Side-chain changes in a minibinder against a DUF943 family protein

The site on this DUF943 family protein from Winslowiella mixes aliphatic and aromatic side chains with charged and polar ones, across several strands and their loops. A binder had to cover the nonpolar surface without stranding the polar groups that it removed from water. All structures and binding outcomes below were predicted by computation, and none came from an assay.

Target sequence: MKRSGKAILSACVLLTAACYFWNLRPVNIIGVHYKNDFSYVIVDHLPFTDRAKVKWWLDHQDEFREKYHIPAPSASGNFDVSVWAAGKGYLNYEKNYKQDLLCFSDMESKDNCIEKNLLLTIKKIPEQRIYFVIGFHDSVYELDNDNGLIRVQ

Starting binder sequence: MEVTEELIEKAERMFRRFYRDGDDRPFTEEEKRAMREALAAFRAGRLRGYPKLLGMFLMLEGLYRQSQ

Folding the sequences together gives this model.
Amino acid sequence: MKRSGKAILSACVLLTAACYFWNLRPVNIIGVHYKNDFSYVIVDHLPFTDRAKVKWWLDHQDEFREKYHIPAPSASGNFDVSVWAAGKGYLNYEKNYKQDLLCFSDMESKDNCIEKNLLLTIKKIPEQRIYFVIGFHDSVYELDNDNGLIRVQ
Amino acid sequence: MEVTEELIEKAERMFRRFYRDGDDRPFTEEEKRAMREALAAFRAGRLRGYPKLLGMFLMLEGLYRQSQ
């Protein structure tokens, strides 16, 4: 293996290890916000892969139900739970008004906005399955009774 | 969610934003008909073979409900 090939291989091993430990880190919930049947969960990070993001939600859904009362379905059974990366944290809209920010009216502080780094949405539409949307609409998954998590093709 | 002219207009705006980089060209009548058919398919759960379009309409449904 040429010297450049050994350096490239070593970098790949280190990157793989870093990604692995990143995915093992506990997710910290920075904030939770509500508007009707929409719930917004602000986290420091989620695991990298689509399936690991959905698995994280499935593994913690009892905690969300019991501690945060999420999902909060409408009378028709609709709900929308979106999970966002905190990024730089809560920002002041007036100091950043040219940025496309998501702002929360249920906070007392003027630092009540975040950058729009959408990681995952858990969504229920009546008469349909629960959908898991990665990012804004990069990939869609659904939960099948027999086969677990299925990527919508 | 009812397929109304308001919803169709919101769908057109979202489509322009995500697929035409915000180009404000009005939809032709053929494009409006296609959008109505796609929204009907979404409501019927028939977009499972079109994941990017399904994802867009899932986002649209949320935005539409927030505006109500």

The 68-residue binder had three helices, the third supplying most of the contacts. Each trial mutated the best design so far, called the incumbent, and was compared with it. Mutated positions always belong to the binder.

Trial 1. G45S/L58E altered a loop glycine that grazed target Q128 and a helix 3 leucine lying against target K123, Y131, V133 and V140. Computed binding went down. No reliable binding arrangement emerged. Burying a carboxylate against mostly nonpolar groups was probably costly, even beside a lysine, although the serine may have contributed.

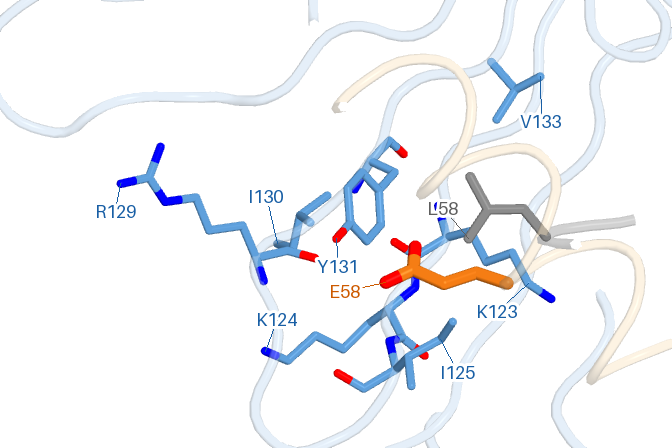
L58E, laid onto the earlier pose near target K123, Y131 and V133, with old side chains gray, new ones orange and target residues blue. In every panel, a dashed line is a polar contact in that particular model; some don't hold up in repeat predictions, and the text doesn't count them.

Trial 2. G55F/R65V changed two helix 3 residues. G55 lay just within reach of target H137 and V140, while R65 formed a salt bridge with target D37 and contacted F38 and N78. The predicted effect was negative, and the pose became uncertain. Crowding by phenylalanine or loss of the ion pair could account for it.

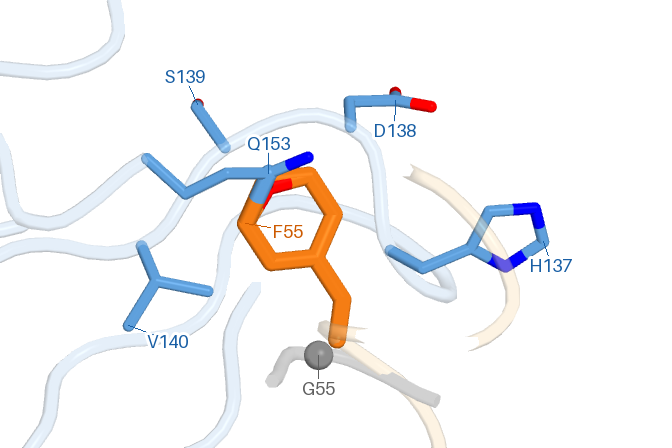
G55F near target H137, V140 and Q153.

Trial 3. F42Y added a hydroxyl to a helix 2 ring that rested on target I125, at a position whose backbone hydrogen-bonded to target Q128. The mutation was computed to be unfavorable. No dependable pose remained, perhaps because the hydroxyl lacked room or a polar partner.

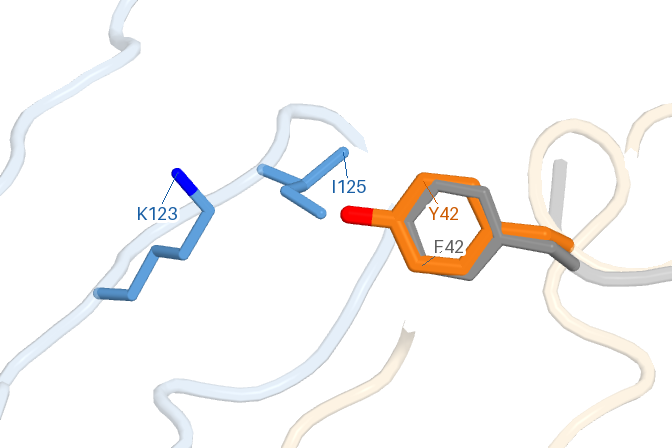
F42Y, laid onto the earlier pose near target K123 and I125.

Trial 4. F42W placed an indole at that same contact with target I125. Computed binding fell, and the binder could not be positioned with confidence. Taken with the tyrosine result, this suggested a space fitted closely to phenylalanine.

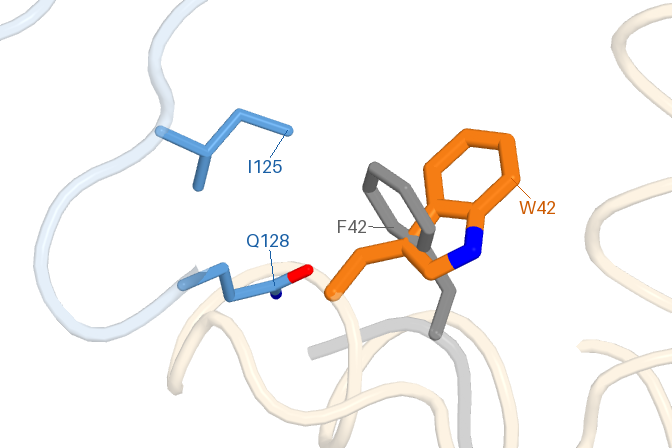
F42W, laid onto the earlier pose near target I125 and Q128.

Trial 5. K52R/M56L replaced a helix 3 lysine with no stable target contact and a methionine that brushed target H137. The predicted effect was strongly positive, and the variant became the incumbent. R52 and L56 made only marginal contacts, with target Q153 and H137 respectively. Elsewhere, binder Y19 gained packing and a hydrogen bond with H137, and the backbone of binder L54 bonded to Q153. The pair may have seated neighboring residues better, but neither mutation was tested alone.

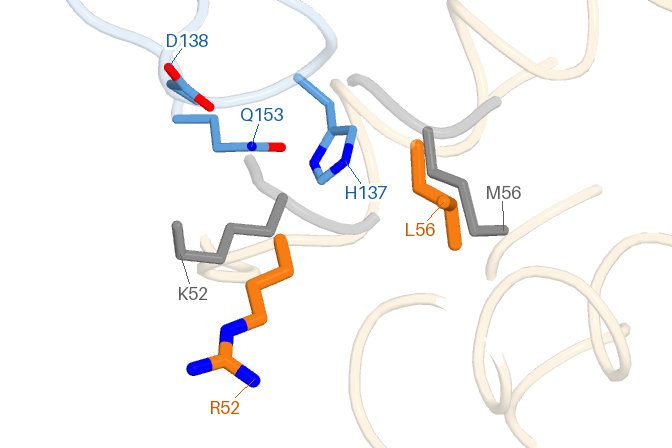
K52R/M56L near target H137, D138 and Q153.

Trial 6. R36E/L63Y changed residues in helices 2 and 3, neither in lasting contact with the target. Computed binding went up, and both mutations were carried forward. E36 stayed off the interface, whereas Y63 met target F38. Binder F15 now lay against target F136 and H137, Y19 exchanged its H137 contacts for a backbone hydrogen bond to target K116, and F42 lost its bond to target Q128. The new aromatic packing plausibly helped, though the charge reversal could have shared the credit.

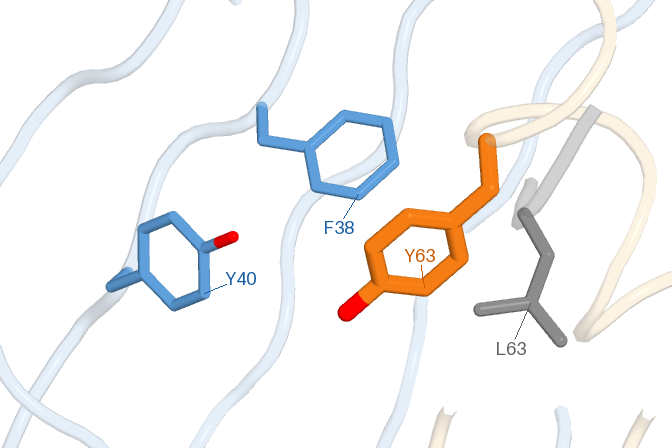
L63Y near target F38 and Y40.

Trial 7. R48V/P51W replaced a loop arginine paired with target E142 and a helix 3 proline set against target Q153. The combination was computed to be highly unfavorable, leaving no credible pose. Valine could not sustain the salt bridge, and tryptophan exchanged a compact, rigid residue for a bulky one. Either might have been responsible.

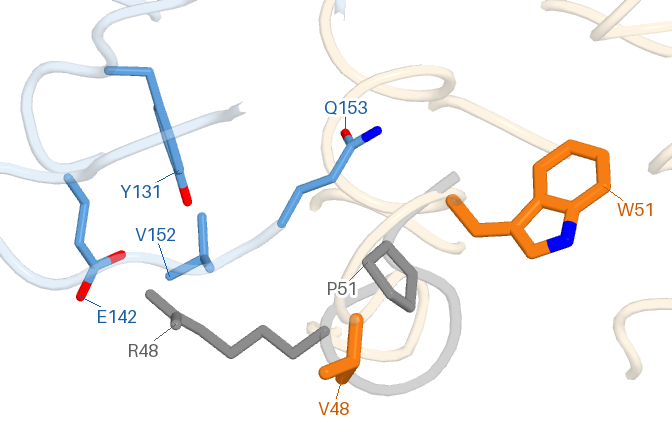
R48V/P51W, laid onto the earlier pose near target Y131, E142, V152 and Q153.

Trial 8. R20A/Y63W shortened a helix 1 arginine that skimmed target D100 and enlarged the ring on target F38. Computed binding was essentially unchanged, so the incumbent stayed. A20 remained marginal, W63 only grazed F38, and binder Y19 lost its bond to target K116. These contacts appeared dispensable, unless opposing effects had cancelled.

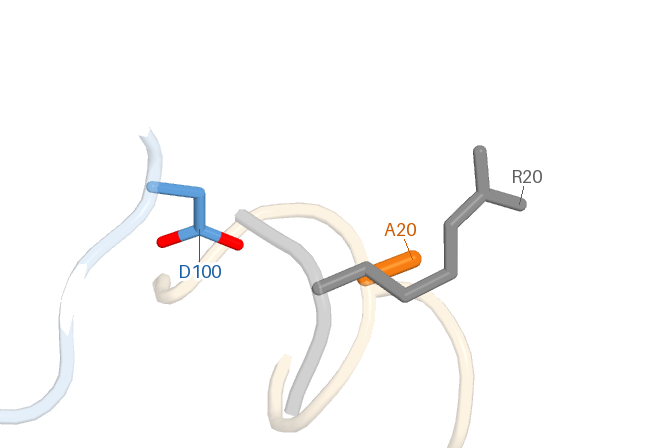
R20A near target D100.

Trial 9. R20M/F42W revisited R20, at the fringe of target D100, and F42, which by then contacted target I125, Q128 and Y131. The predicted effect was negative. M20 reached target F136, but W42 kept only I125. A poorly fitting indole was the likelier cause, since F42W had also lowered computed binding alone.

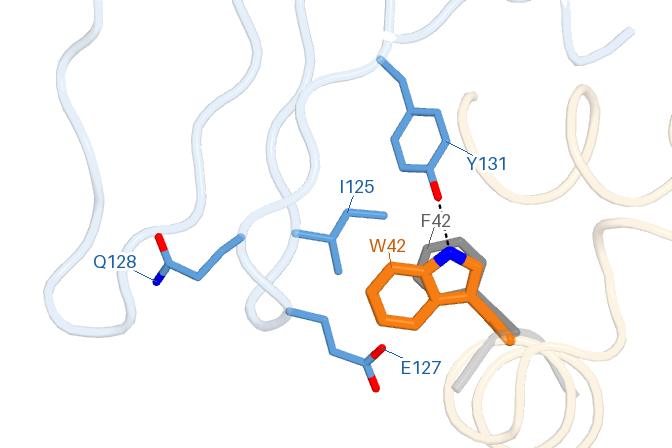
F42W near target I125, Q128 and Y131.

Trial 10. R52I/L58I altered R52, in light contact with target Q153, and L58, which lay on target K123, Y131 and V133 and hydrogen-bonded to K123 through its backbone. Computed binding dropped sharply, and no trustworthy pose was found. Isoleucine branches close to the backbone and suits helices less well than leucine or arginine, so either mutation could have disturbed helix 3 or its fit.

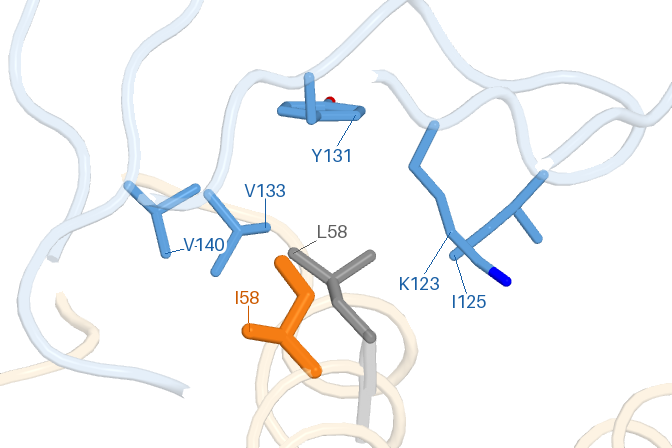
L58I near target K123, Y131, V133 and V140.

Trial 11. G55A added a methyl group to a helix 3 glycine whose backbone hydrogen-bonded to target Q153. It was computed to be favorable and entered the incumbent. A55 nestled against target H137, binder L54 gained target V140, and binder M59 moved from target F136 to T121. Alanine probably steadied the helix and filled a small gap, one that the phenylalanine of trial 2 may have overfilled.

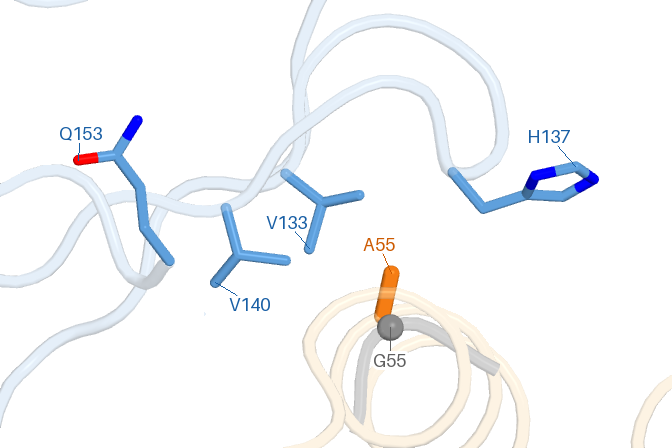
G55A near target V133, H137, V140 and Q153.

Trial 12. R20K/F42Y changed R20, now resting on target F136, and F42, still against target I125, Q128 and Y131. Computed binding went down. Both replacements kept the same partners, so the contacts offered no explanation, although the result agreed with that of F42Y alone.

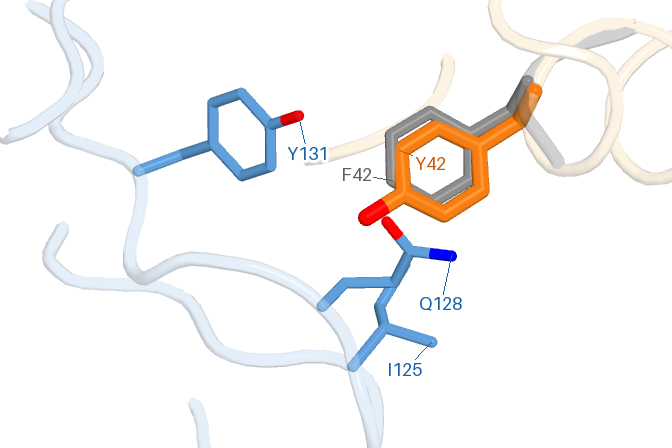
F42Y near target I125, Q128 and Y131.

Trial 13. Y19M/M59A replaced a helix 1 tyrosine, which lay on target F136 and bonded to K116 through its backbone, and a helix 3 methionine covering target T121 and V133. The pair was computed to be unfavorable. M19 merely brushed K116 and A59 scarcely reached F136, while binder Y63 and Q66 lost their packing on target F38 and N36 respectively. Reduced nonpolar coverage was a likely cause, but could not be assigned to one position.

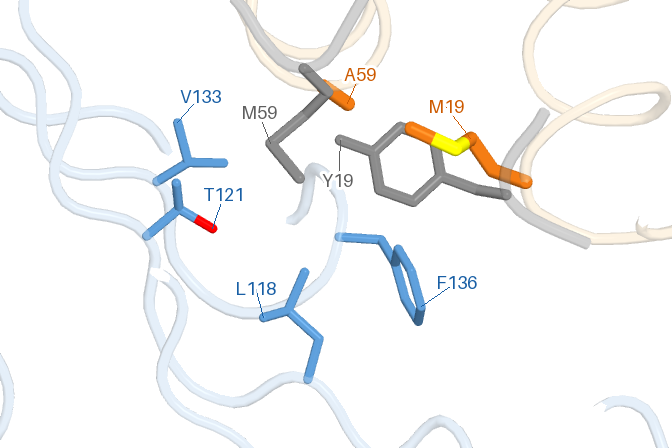
Y19M/M59A near target L118, T121, V133 and F136.

Trial 14. A11F enlarged a helix 1 residue with no persistent target contact. The predicted effect was neutral, and the mutation was not retained. The ring also failed to engage the target, so it presumably buried no additional interface.

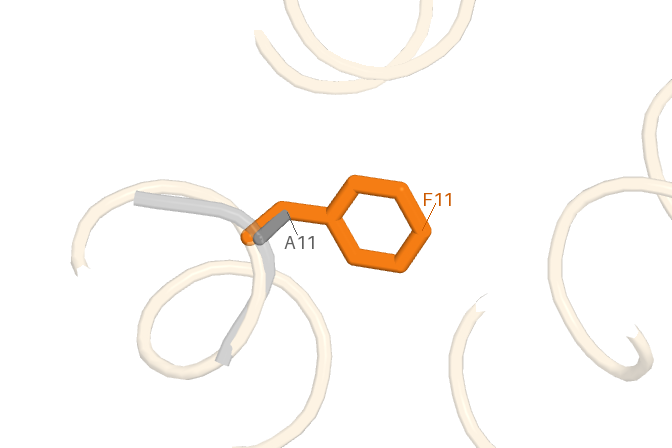
A11F, with no target residue close enough to draw.

Trial 15. K32R/A40R introduced arginines at two helix 2 positions away from the interface. Computed binding held level, and the incumbent stood. Neither arginine found a steady target partner, which probably left the added charge with little to do.

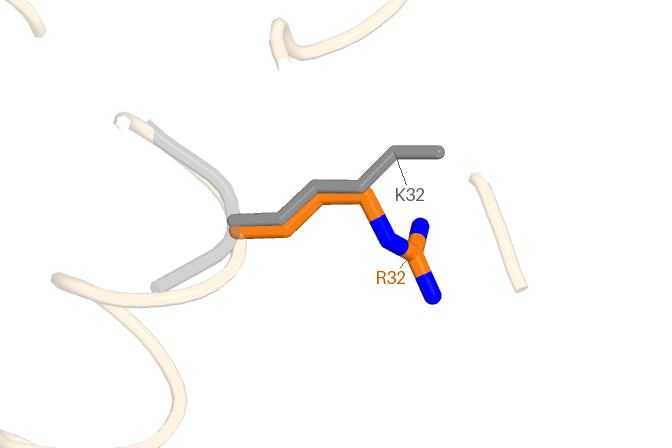
K32R, with no target residue close enough to draw.

Trial 16. E61Q neutralized a helix 3 glutamate that formed a salt bridge with target K123 and lay against it and I125. The predicted effect was negligible, and E61 was kept. Glutamine preserved the packing and hydrogen-bonded to target N78 and K123, apparently compensating for the lost ion pair.

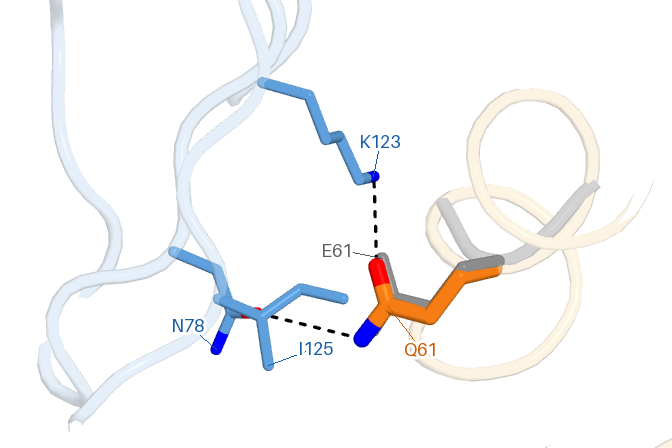
E61Q near target N78, K123 and I125.

Trial 17. L39Y changed a helix 2 leucine that had no regular contact with the target. Computed binding fell steeply. Y39 made no such contact either, yet the pose shifted. Binder Y19, L54 and M59 lost target K116, V140 and T121 respectively, while binder A55 gained Q153 and R65 gained F38. The larger ring may have disturbed packing among the binder's own helices.

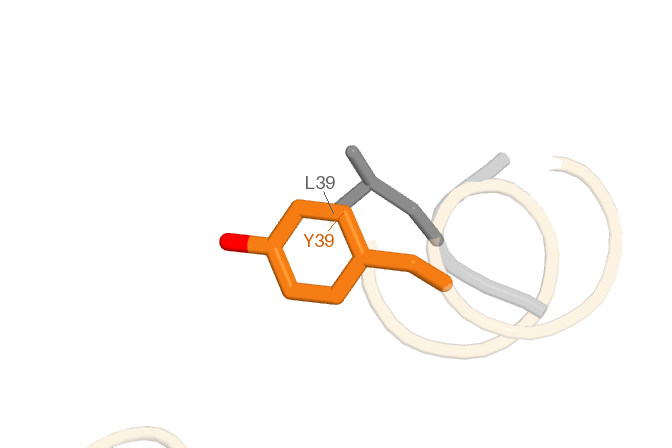
L39Y, with the old binder laid onto the new pose and no target residue close enough to draw.

Trial 18. L39Y/A40R combined mutations at adjacent helix 2 positions, both lacking stable target contacts. The predicted effect was strongly negative. Neither new residue engaged the target. Tyrosine was the probable cause, given its effect alone and the neutral outcome with A40R in trial 15.

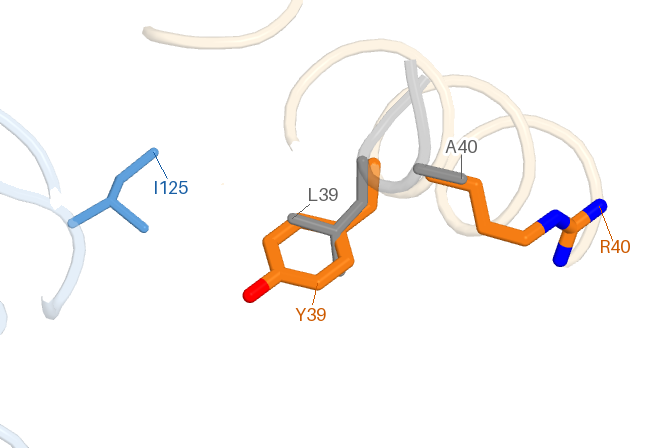
L39Y/A40R near target I125.

The best design was therefore that of trial 11, carrying R36E/K52R/G55A/M56L/L63Y. Its interface was modelled with confidence, and its computed binding was far above that of the starting design.

Final binder sequence: MEVTEELIEKAERMFRRFYRDGDDRPFTEEEKRAMEEALAAFRAGRLRGYPRLLALFLMLEGYYRQSQ

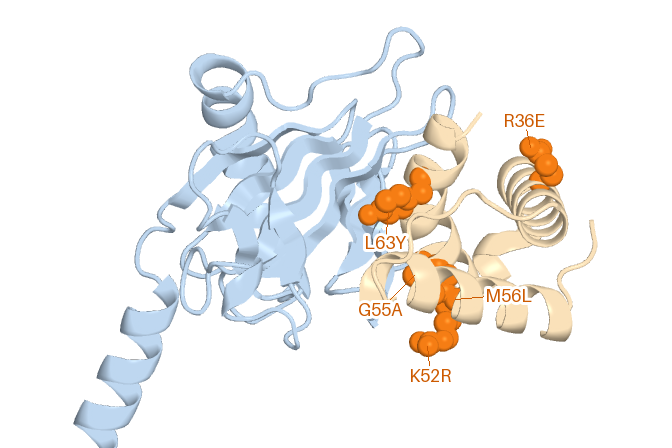
The final complex, with the target pale blue, the binder pale orange and side chains that differ from the start as orange spheres.

The predictions favored close nonpolar packing along helix 3, with binder L54, L58 and M59 covering target T121, Y131, V133, V140 and V152. The best-isolated preferences were for alanine over glycine at binder position 55, beside target H137, and phenylalanine at 42, against target I125. Binder F15 and Y19 supplied aromatic contacts to target F136, and Y63 to F38, while R52 and L56, favored as a pair, finally met H137. Binder R48 and R65 paired with target E142 and D37, though their individual value remained untested. At position 61, either glutamate or glutamine suited target K123.

The predictions disfavored larger rings at binder position 42 and tyrosine at 39, even though 39 lay outside the interface. Paired mutations also argued, less certainly, against charge or β-branching at 58, bulk at 51 or 55, and loss of packing at 19 or 59.